Interviewer: The site's only histidine sits on a helix, near a leucine and a lysine. It belongs to a MarR family transcriptional regulator from Bacillota, possibly just one domain.

The target sequence is: MEKNMRIGLVVRILANQIGREFDYQISKLPGDITGLQGRVISFVMDKSEDVFQRDIEKELDIRRSTATALLQLMEKKGLLTREAVSDDARLKKIVLTEKSLGIHNQIKNFLDQVERQLIKGLTDDEINTFFSVMKKISNNIK

The starting minibinder is: LEAFKQMVKDLPKKEQLKAYREFIKILVAKYKAFDAAGDEASSDDFSTLAFYAKQAKTEVEKQ

Structure prediction before any mutation:
């Protein structure tokens, strides 16, 4: 059994399973938001620095045109605005709205629930070993 | 937040923005620390405070 398993395939399958669960649960949130919109909200909330479109492109690993369309739709939905930075009219930072604050809190609760599900039945030793192994695998393919 | 806003209101714009950046940095760090510790109530309080501090900083930038 173990000799027929490939680590890379198992990791890809698990990541896809987790990703589909995130997308499904986020799609059920009020406000008709998408998974990508939720990721933008969480990313901006977690940053203490000003966030610009290029930061979204990098974080989500998406093309500039995709990020532009994503941010335009989020602005139309009242999830964010774009504001000038210290009189530099060419630089516009992403500012979340109160609607997005409410959505962020719901996303946080969901993420906590998913993490509890993922670790259900795991010992502390198993969790620690998992992170140790993941770090080693990551270093092998850097 | 209102106490912080009163404390900095008479400073020059540049100094107000600097103070807000440091305040927001502390709030975000506390939010993440409480989130990692599983204290959701404290985490939510600090994330909300960070959100409004960022809004207040943006209003100062518009001046």
């Amino acid at each position: 059994m173990e000799k027929n398993m490939r680590i890379g395939l198992v990791v890809r399958i698990l990541a896809n399973q987790i990703g589909r669960e995130f997308d499904y649960q986020i799609s059920k949130l009020p406000g008709d938001i998408t998974g990508l919109q939720g990721r933008v909200i969480s990313f901006v909330m977690d940053k203490s620095e000003d966030v610009f479109q290029r930061d979204i492109e990098k974080e989500l690993d998406i093309r500039r045109s995709t990020a532009t369309a994503l941010l335009q739709l989020m602005e139309k939905k009242g999830l964010l605005t774009r504001e000038a930075v210290s009189d530099d009219a060419r630089l516009k930072k992403i500012v979340l709205t109160e609607k997005s604050l409410g959505i962020h809190n719901q996303i946080k609760n969901f993420l906590d629930q998913v993490e509890r599900q993922l670790i259900k039945g795991l010992t502390d030793d198993e969790i620690n070993t998992f992170f140790s192994v993941m770090k080693k695998i990551s270093n092998n393919i850097k | 937040l209102e106490a912080f806003k009163q404390m900095v209101k008479d400073l020059p714009k540049k100094e107000q923005l600097k103070a807000y950046r440091e305040f927001i940095k502390i709030l975000v760090a506390k939010y993440k620390a409480f989130d990692a510790a599983g204290d959701e109530a404290s985490s939510d309080d600090f994330s909300t405070l960070a959100f409004y501090a960022k809004q207040a900083k943006t209003e100062v930038e518009k001046q």

Designer: All structures and binding effects here are predicted by computation, with nothing measured in a laboratory. Mutations are always in the binder, and each variant is compared with its parent, the best design so far.

Interviewer: What does I24->Y/F51->I do? I24, on helix 2, touches target S48. F51, on helix 3, lies against target L96, T97, E98 and L101.

Designer: It ranks far lower, with no reliable pose. Either mutation could be responsible.

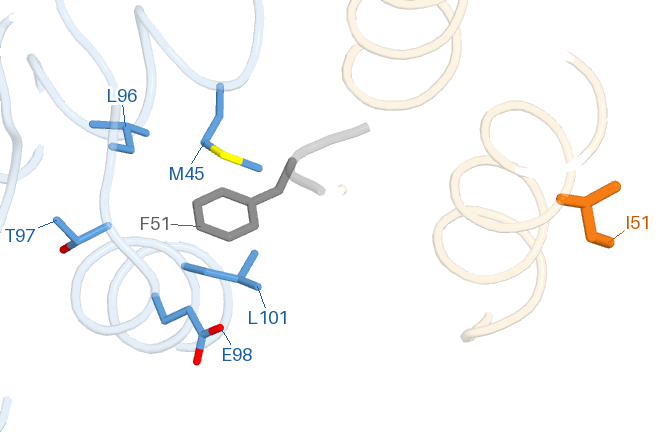
F51->I overlaid on the parent's pose near target L96 and L101, with the old side chain gray, the new orange and target residues blue. Here and below, any dashes link polar atoms that lie close in one sampled model; a bond that most other predictions lack is treated as absent in the text.

Interviewer: And F51->L alone, against that same patch?

Designer: It is predicted to bind far worse and finds no convincing placement. In this background, the larger ring may be needed to fill the patch.

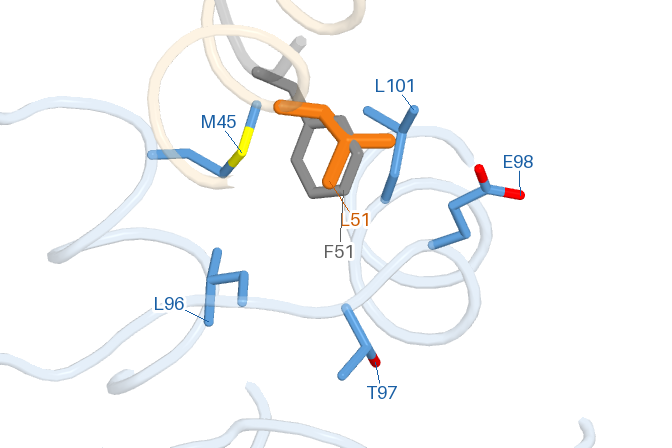
F51->L overlaid on the parent's pose near target L96 and L101.

Interviewer: K54, on helix 3, hydrogen-bonds to the backbone of target V44, M45 and K47. What about K54->R?

Designer: That scores below the parent. Arginine keeps two partners but loses V44. Lysine's compact charged tip probably fits these carbonyls better.

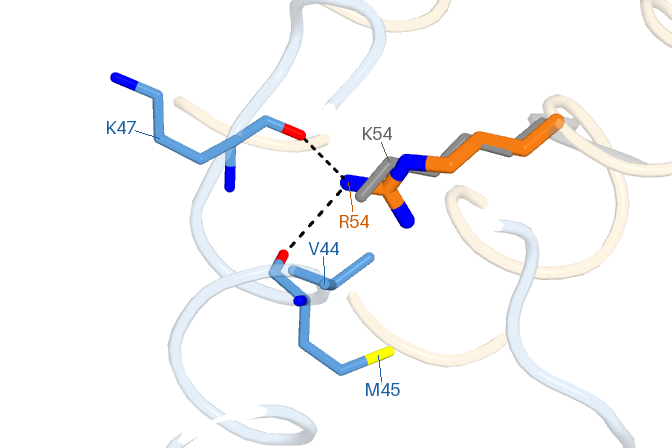
K54->R beside target V44, M45 and K47.

Interviewer: M7, on helix 1, makes no lasting target contact. M7->S?

Designer: It ranks higher and becomes the parent. Serine makes none either, so contacts don't explain the gain.

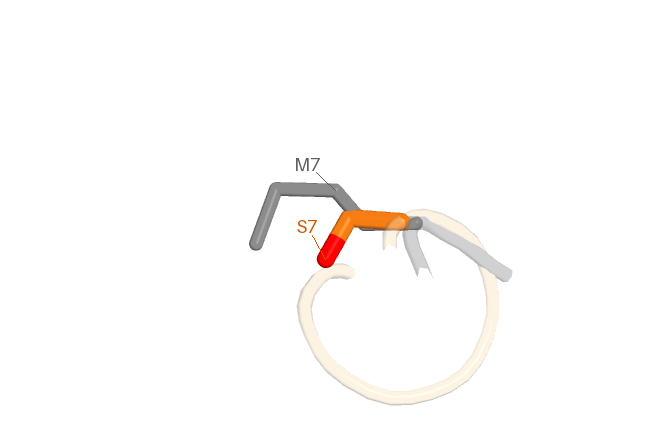
M7->S, with no target residue close enough to draw.

Interviewer: E61, on helix 3, forms a salt bridge with target K93, touches S86 and lies near the like-charged D50. E61->L?

Designer: Predicted affinity is lower. Leucine reaches target V85, which apparently cannot make up for the lost bridge.

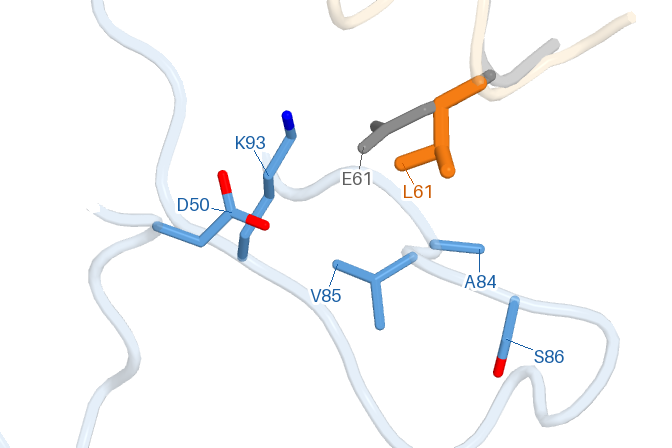
E61->L near target D50, V85 and K93.

Interviewer: What about E40->L/F51->L? E40, on helix 3, sits near the like-charged target D112, and F51's patch now includes target M45.

Designer: The pair is predicted to impair binding. L40 only grazes target N109. L51 keeps the patch except M45, and K54 also loses its bond to M45, which may contribute.

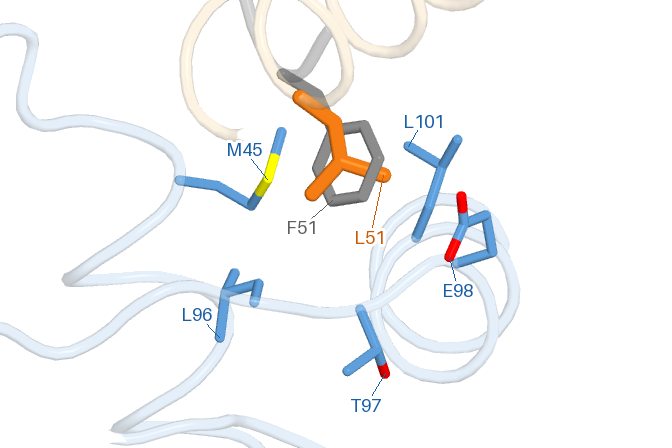
F51->L beside target M45, L96 and L101.

Interviewer: And F51->L/E61->L, changing both the ring on that patch and the partner of target K93?

Designer: It scores far below the parent, without a dependable pose. Both mutations have already ranked lower separately.

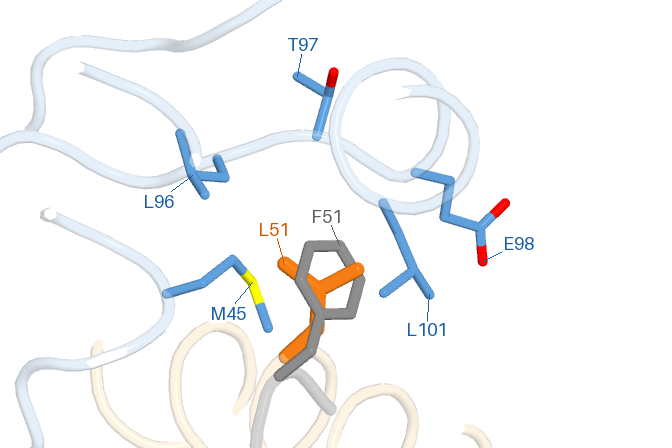
F51->L with target M45, L96 and L101.

Interviewer: E61->D keeps the charge facing target K93. How does it fare?

Designer: It is predicted to bind far worse, and its placement is uncertain. Aspartate may be too short to bridge to K93 while still being repelled by target D50.

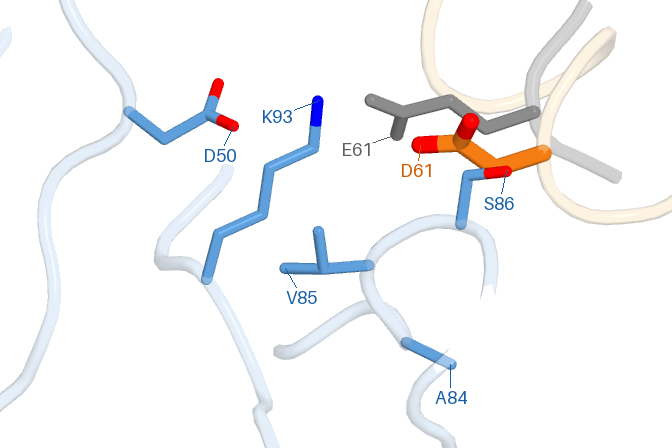
E61->D overlaid on the parent's pose near target D50 and K93.

Interviewer: S42, on helix 3, has no persistent target contact. S42->A?

Designer: It ranks about level, so the parent stays. Alanine likewise stays clear of the target.

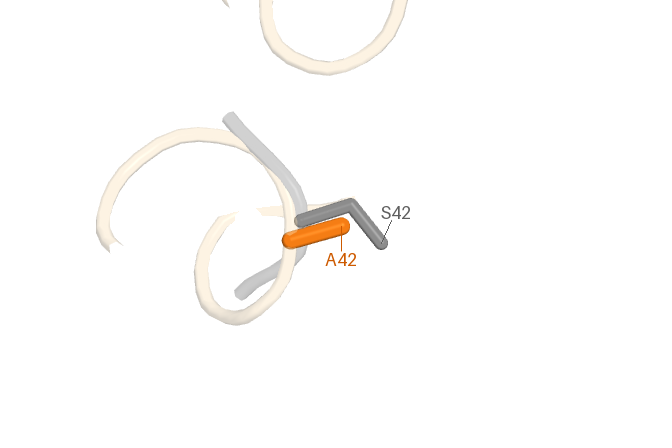
S42->A, with no target residue within drawing range.

Interviewer: Take Y31->M/D35->S/E40->L/F51->L. On helix 2, Y31 hydrogen-bonds to target D46 and H104, and D35 grazes K108. E40 is near target D112, and F51 covers its patch.

Designer: This is predicted to improve binding, and all four carry forward. M31 rests against target M45 and D46, L40 meets N109, and S35 still grazes K108. Since E40->L/F51->L ranked lower, the helix 2 pair makes the difference, though neither is isolated. Perhaps M31 covers M45 where L51 cannot, and shedding acids eases repulsion from D112.

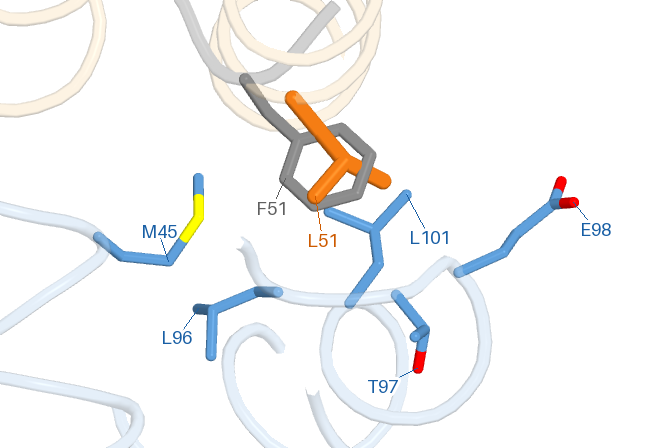
F51->L among target M45, L96, T97, E98 and L101.

Interviewer: L27->N/D45->E changes positions on helices 2 and 3 that lack steady target contacts. What happens?

Designer: It scores above the parent and replaces it. Neither new residue engages the target. L40 gains target K108 and V28 loses target S48, so any effect is probably indirect.

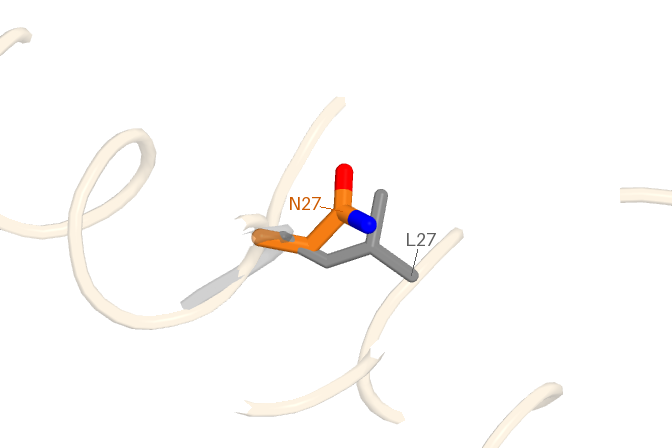
L27->N, with no target residue near enough to show.

Interviewer: Consider K25->R/L51->F/K54->G/E61->D. K25 grazes target S48, L51 covers the L101 patch, K54 bonds to the V44 and K47 backbone, and E61 pairs with K93.

Designer: Predicted affinity is far lower, with no settled pose. Glycine cannot make lysine's bonds, and E61->D was already costly alone, but the blame can't be divided.

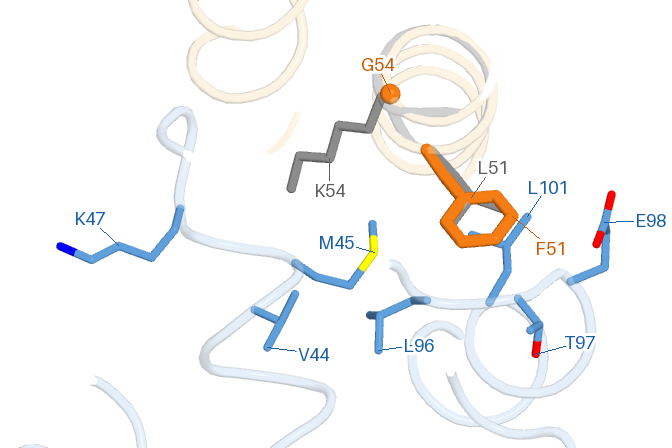
L51->F/K54->G overlaid on the parent's pose near target V44, K47 and L101.

Interviewer: What of I24->Y/V28->K/Q55->M/K57->A? I24 touches target S48 and V28 touches D46. Q55 bonds to the target's L96 backbone, and K57 pairs with D50.

Designer: It ranks far lower, and no trustworthy complex emerges. Losing two polar links while enlarging two packing residues may be too much.

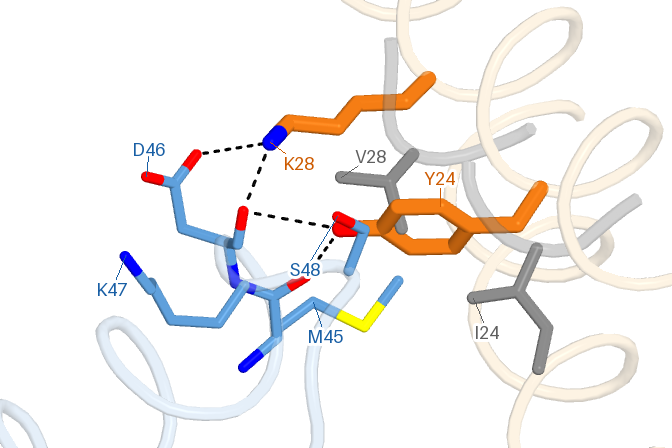
I24->Y/V28->K near target D46 and S48.

Interviewer: And Q6->E/D10->N/S47->Y/L51->F? Q6 and D10 lie away from the target. S47, on helix 3, hydrogen-bonds to target K108, and L51 covers its patch.

Designer: That is predicted to bind far worse. Y47 meets target M45, L101 and H104, and F51 also reaches M45. But the S47 bond goes, M31 loses M45, and L40 loses K108 and N109. The rings may crowd out those contacts.

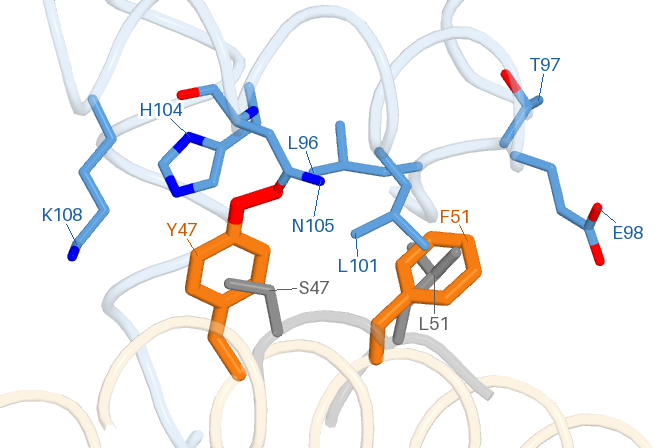
L51->F/S47->Y beside target L101, H104 and K108.

Interviewer: K25->S/K54->E changes the residue grazing target S48 and the one bonding to the V44 and K47 backbone. The result?

Designer: It scores far below the parent, with no credible pose. Glutamate cannot donate hydrogen bonds to carbonyls, making it the likelier cause.

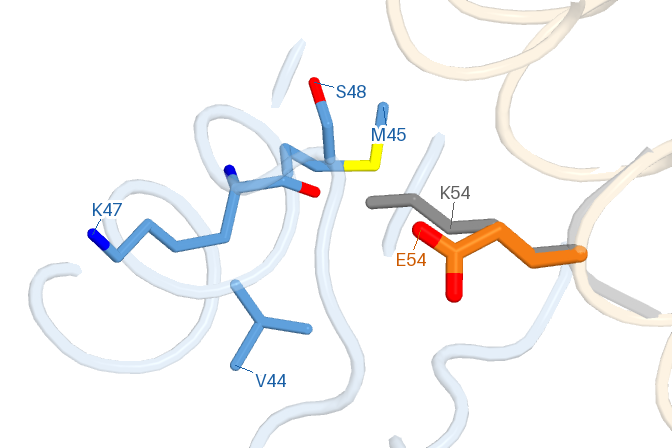
K54->E overlaid on the parent's pose near target V44 and K47.

Interviewer: How about K13->G/S43->I/D44->Y/T58->V? K13 has no steady contact. On helix 3, S43 hydrogen-bonds to target K108, D44 pairs with K108 and touches N105, and T58 bonds to K93 and touches E83.

Designer: Predicted affinity is lower. I43, Y44 and V58 still touch target K108, N105 and E83 respectively, but the polar links vanish, as does S47's. Burying lysines without partners is probably costly.

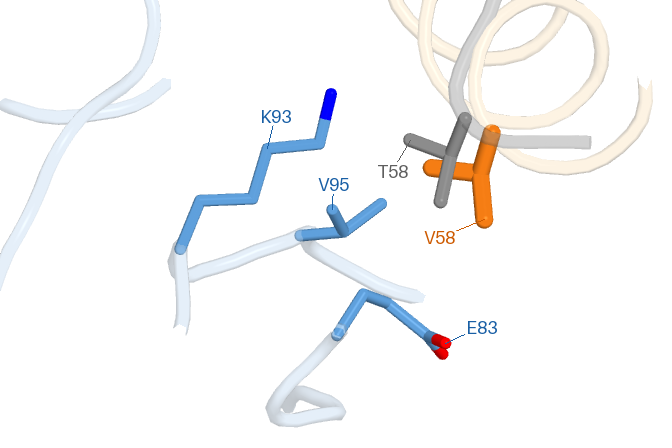
T58->V beside target E83, K93 and V95.

Interviewer: And K32->L/D44->Y/L51->M/K54->F? K32, on helix 2, bonds to the target's D46 backbone. D44 pairs with target K108, L51 covers its patch, and K54 bonds to the V44 and K47 backbone.

Designer: It ranks far lower and lacks a reliable placement. Three charged contacts disappear together, a plausible cause.

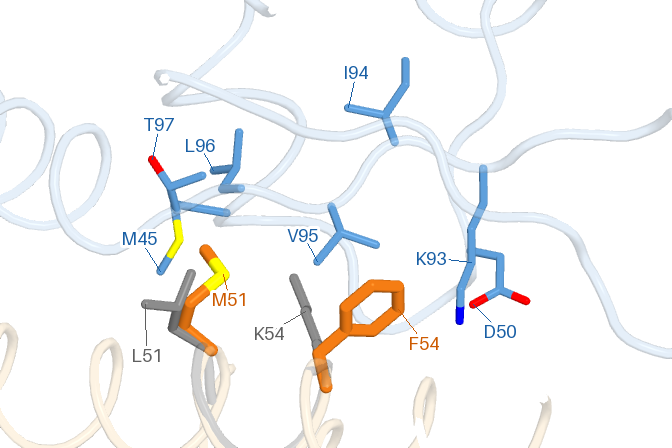
L51->M/K54->F overlaid on the parent's pose near target M45, D50 and L96.

Interviewer: V28 touches target D46, and L51 touches L96, T97, E98 and L101. What does V28->I/L51->I do?

Designer: It is predicted to impair binding greatly. I28 adds target S48. I51 gains M45 but loses T97 and E98, and M31 loses D46. Isoleucine's branching near the backbone may suit the patch poorly, though it never appears alone.

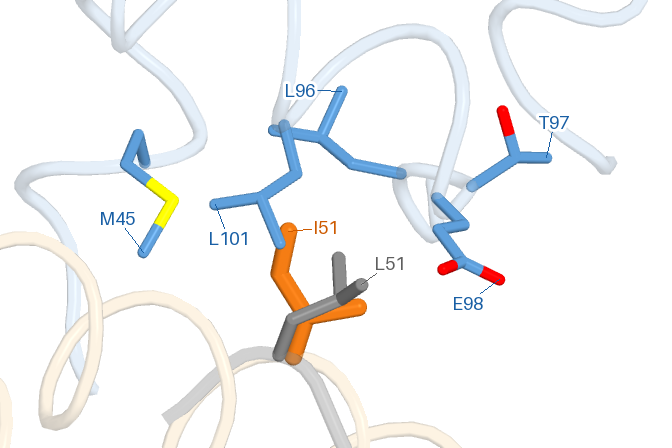
L51->I among target M45, L96, T97, E98 and L101.

Interviewer: Which design leads overall?

Designer: The one carrying M7->S/L27->N/Y31->M/D35->S/E40->L/D45->E/F51->L. It ranks far higher than the start, with a confidently modelled interface.

Its sequence is: LEAFKQSVKDLPKKEQLKAYREFIKINVAKMKAFSAAGDLASSDEFSTLALYAKQAKTEVEKQ

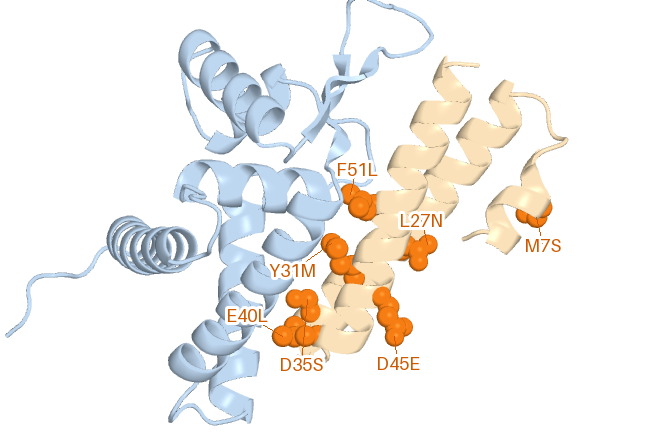
The final complex, with the target pale blue, the binder pale orange and side chains differing from the start as orange spheres.

Interviewer: So what does this target want?

Designer: The predictions favor a hydrophobic center ringed by polar contacts. Binder position 51 covers target L96 through L101, with phenylalanine preferred in the starting context and leucine working alongside M31, S35 and L40. Lysine at 54 suits the target's V44 and K47 backbone, and glutamate at 61 reaches K93.

With less certainty, since they change only in groups, the predictions favor keeping S43, D44 and S47 around target K108, T58 by K93, K57 by D50, Q55 by L96, K32 by D46, and modest aliphatic residues at 24 and 28. They discourage replacing K54, shortening E61 or removing its charge, isoleucine at 51, and trading polar partners for bulky hydrophobic ones.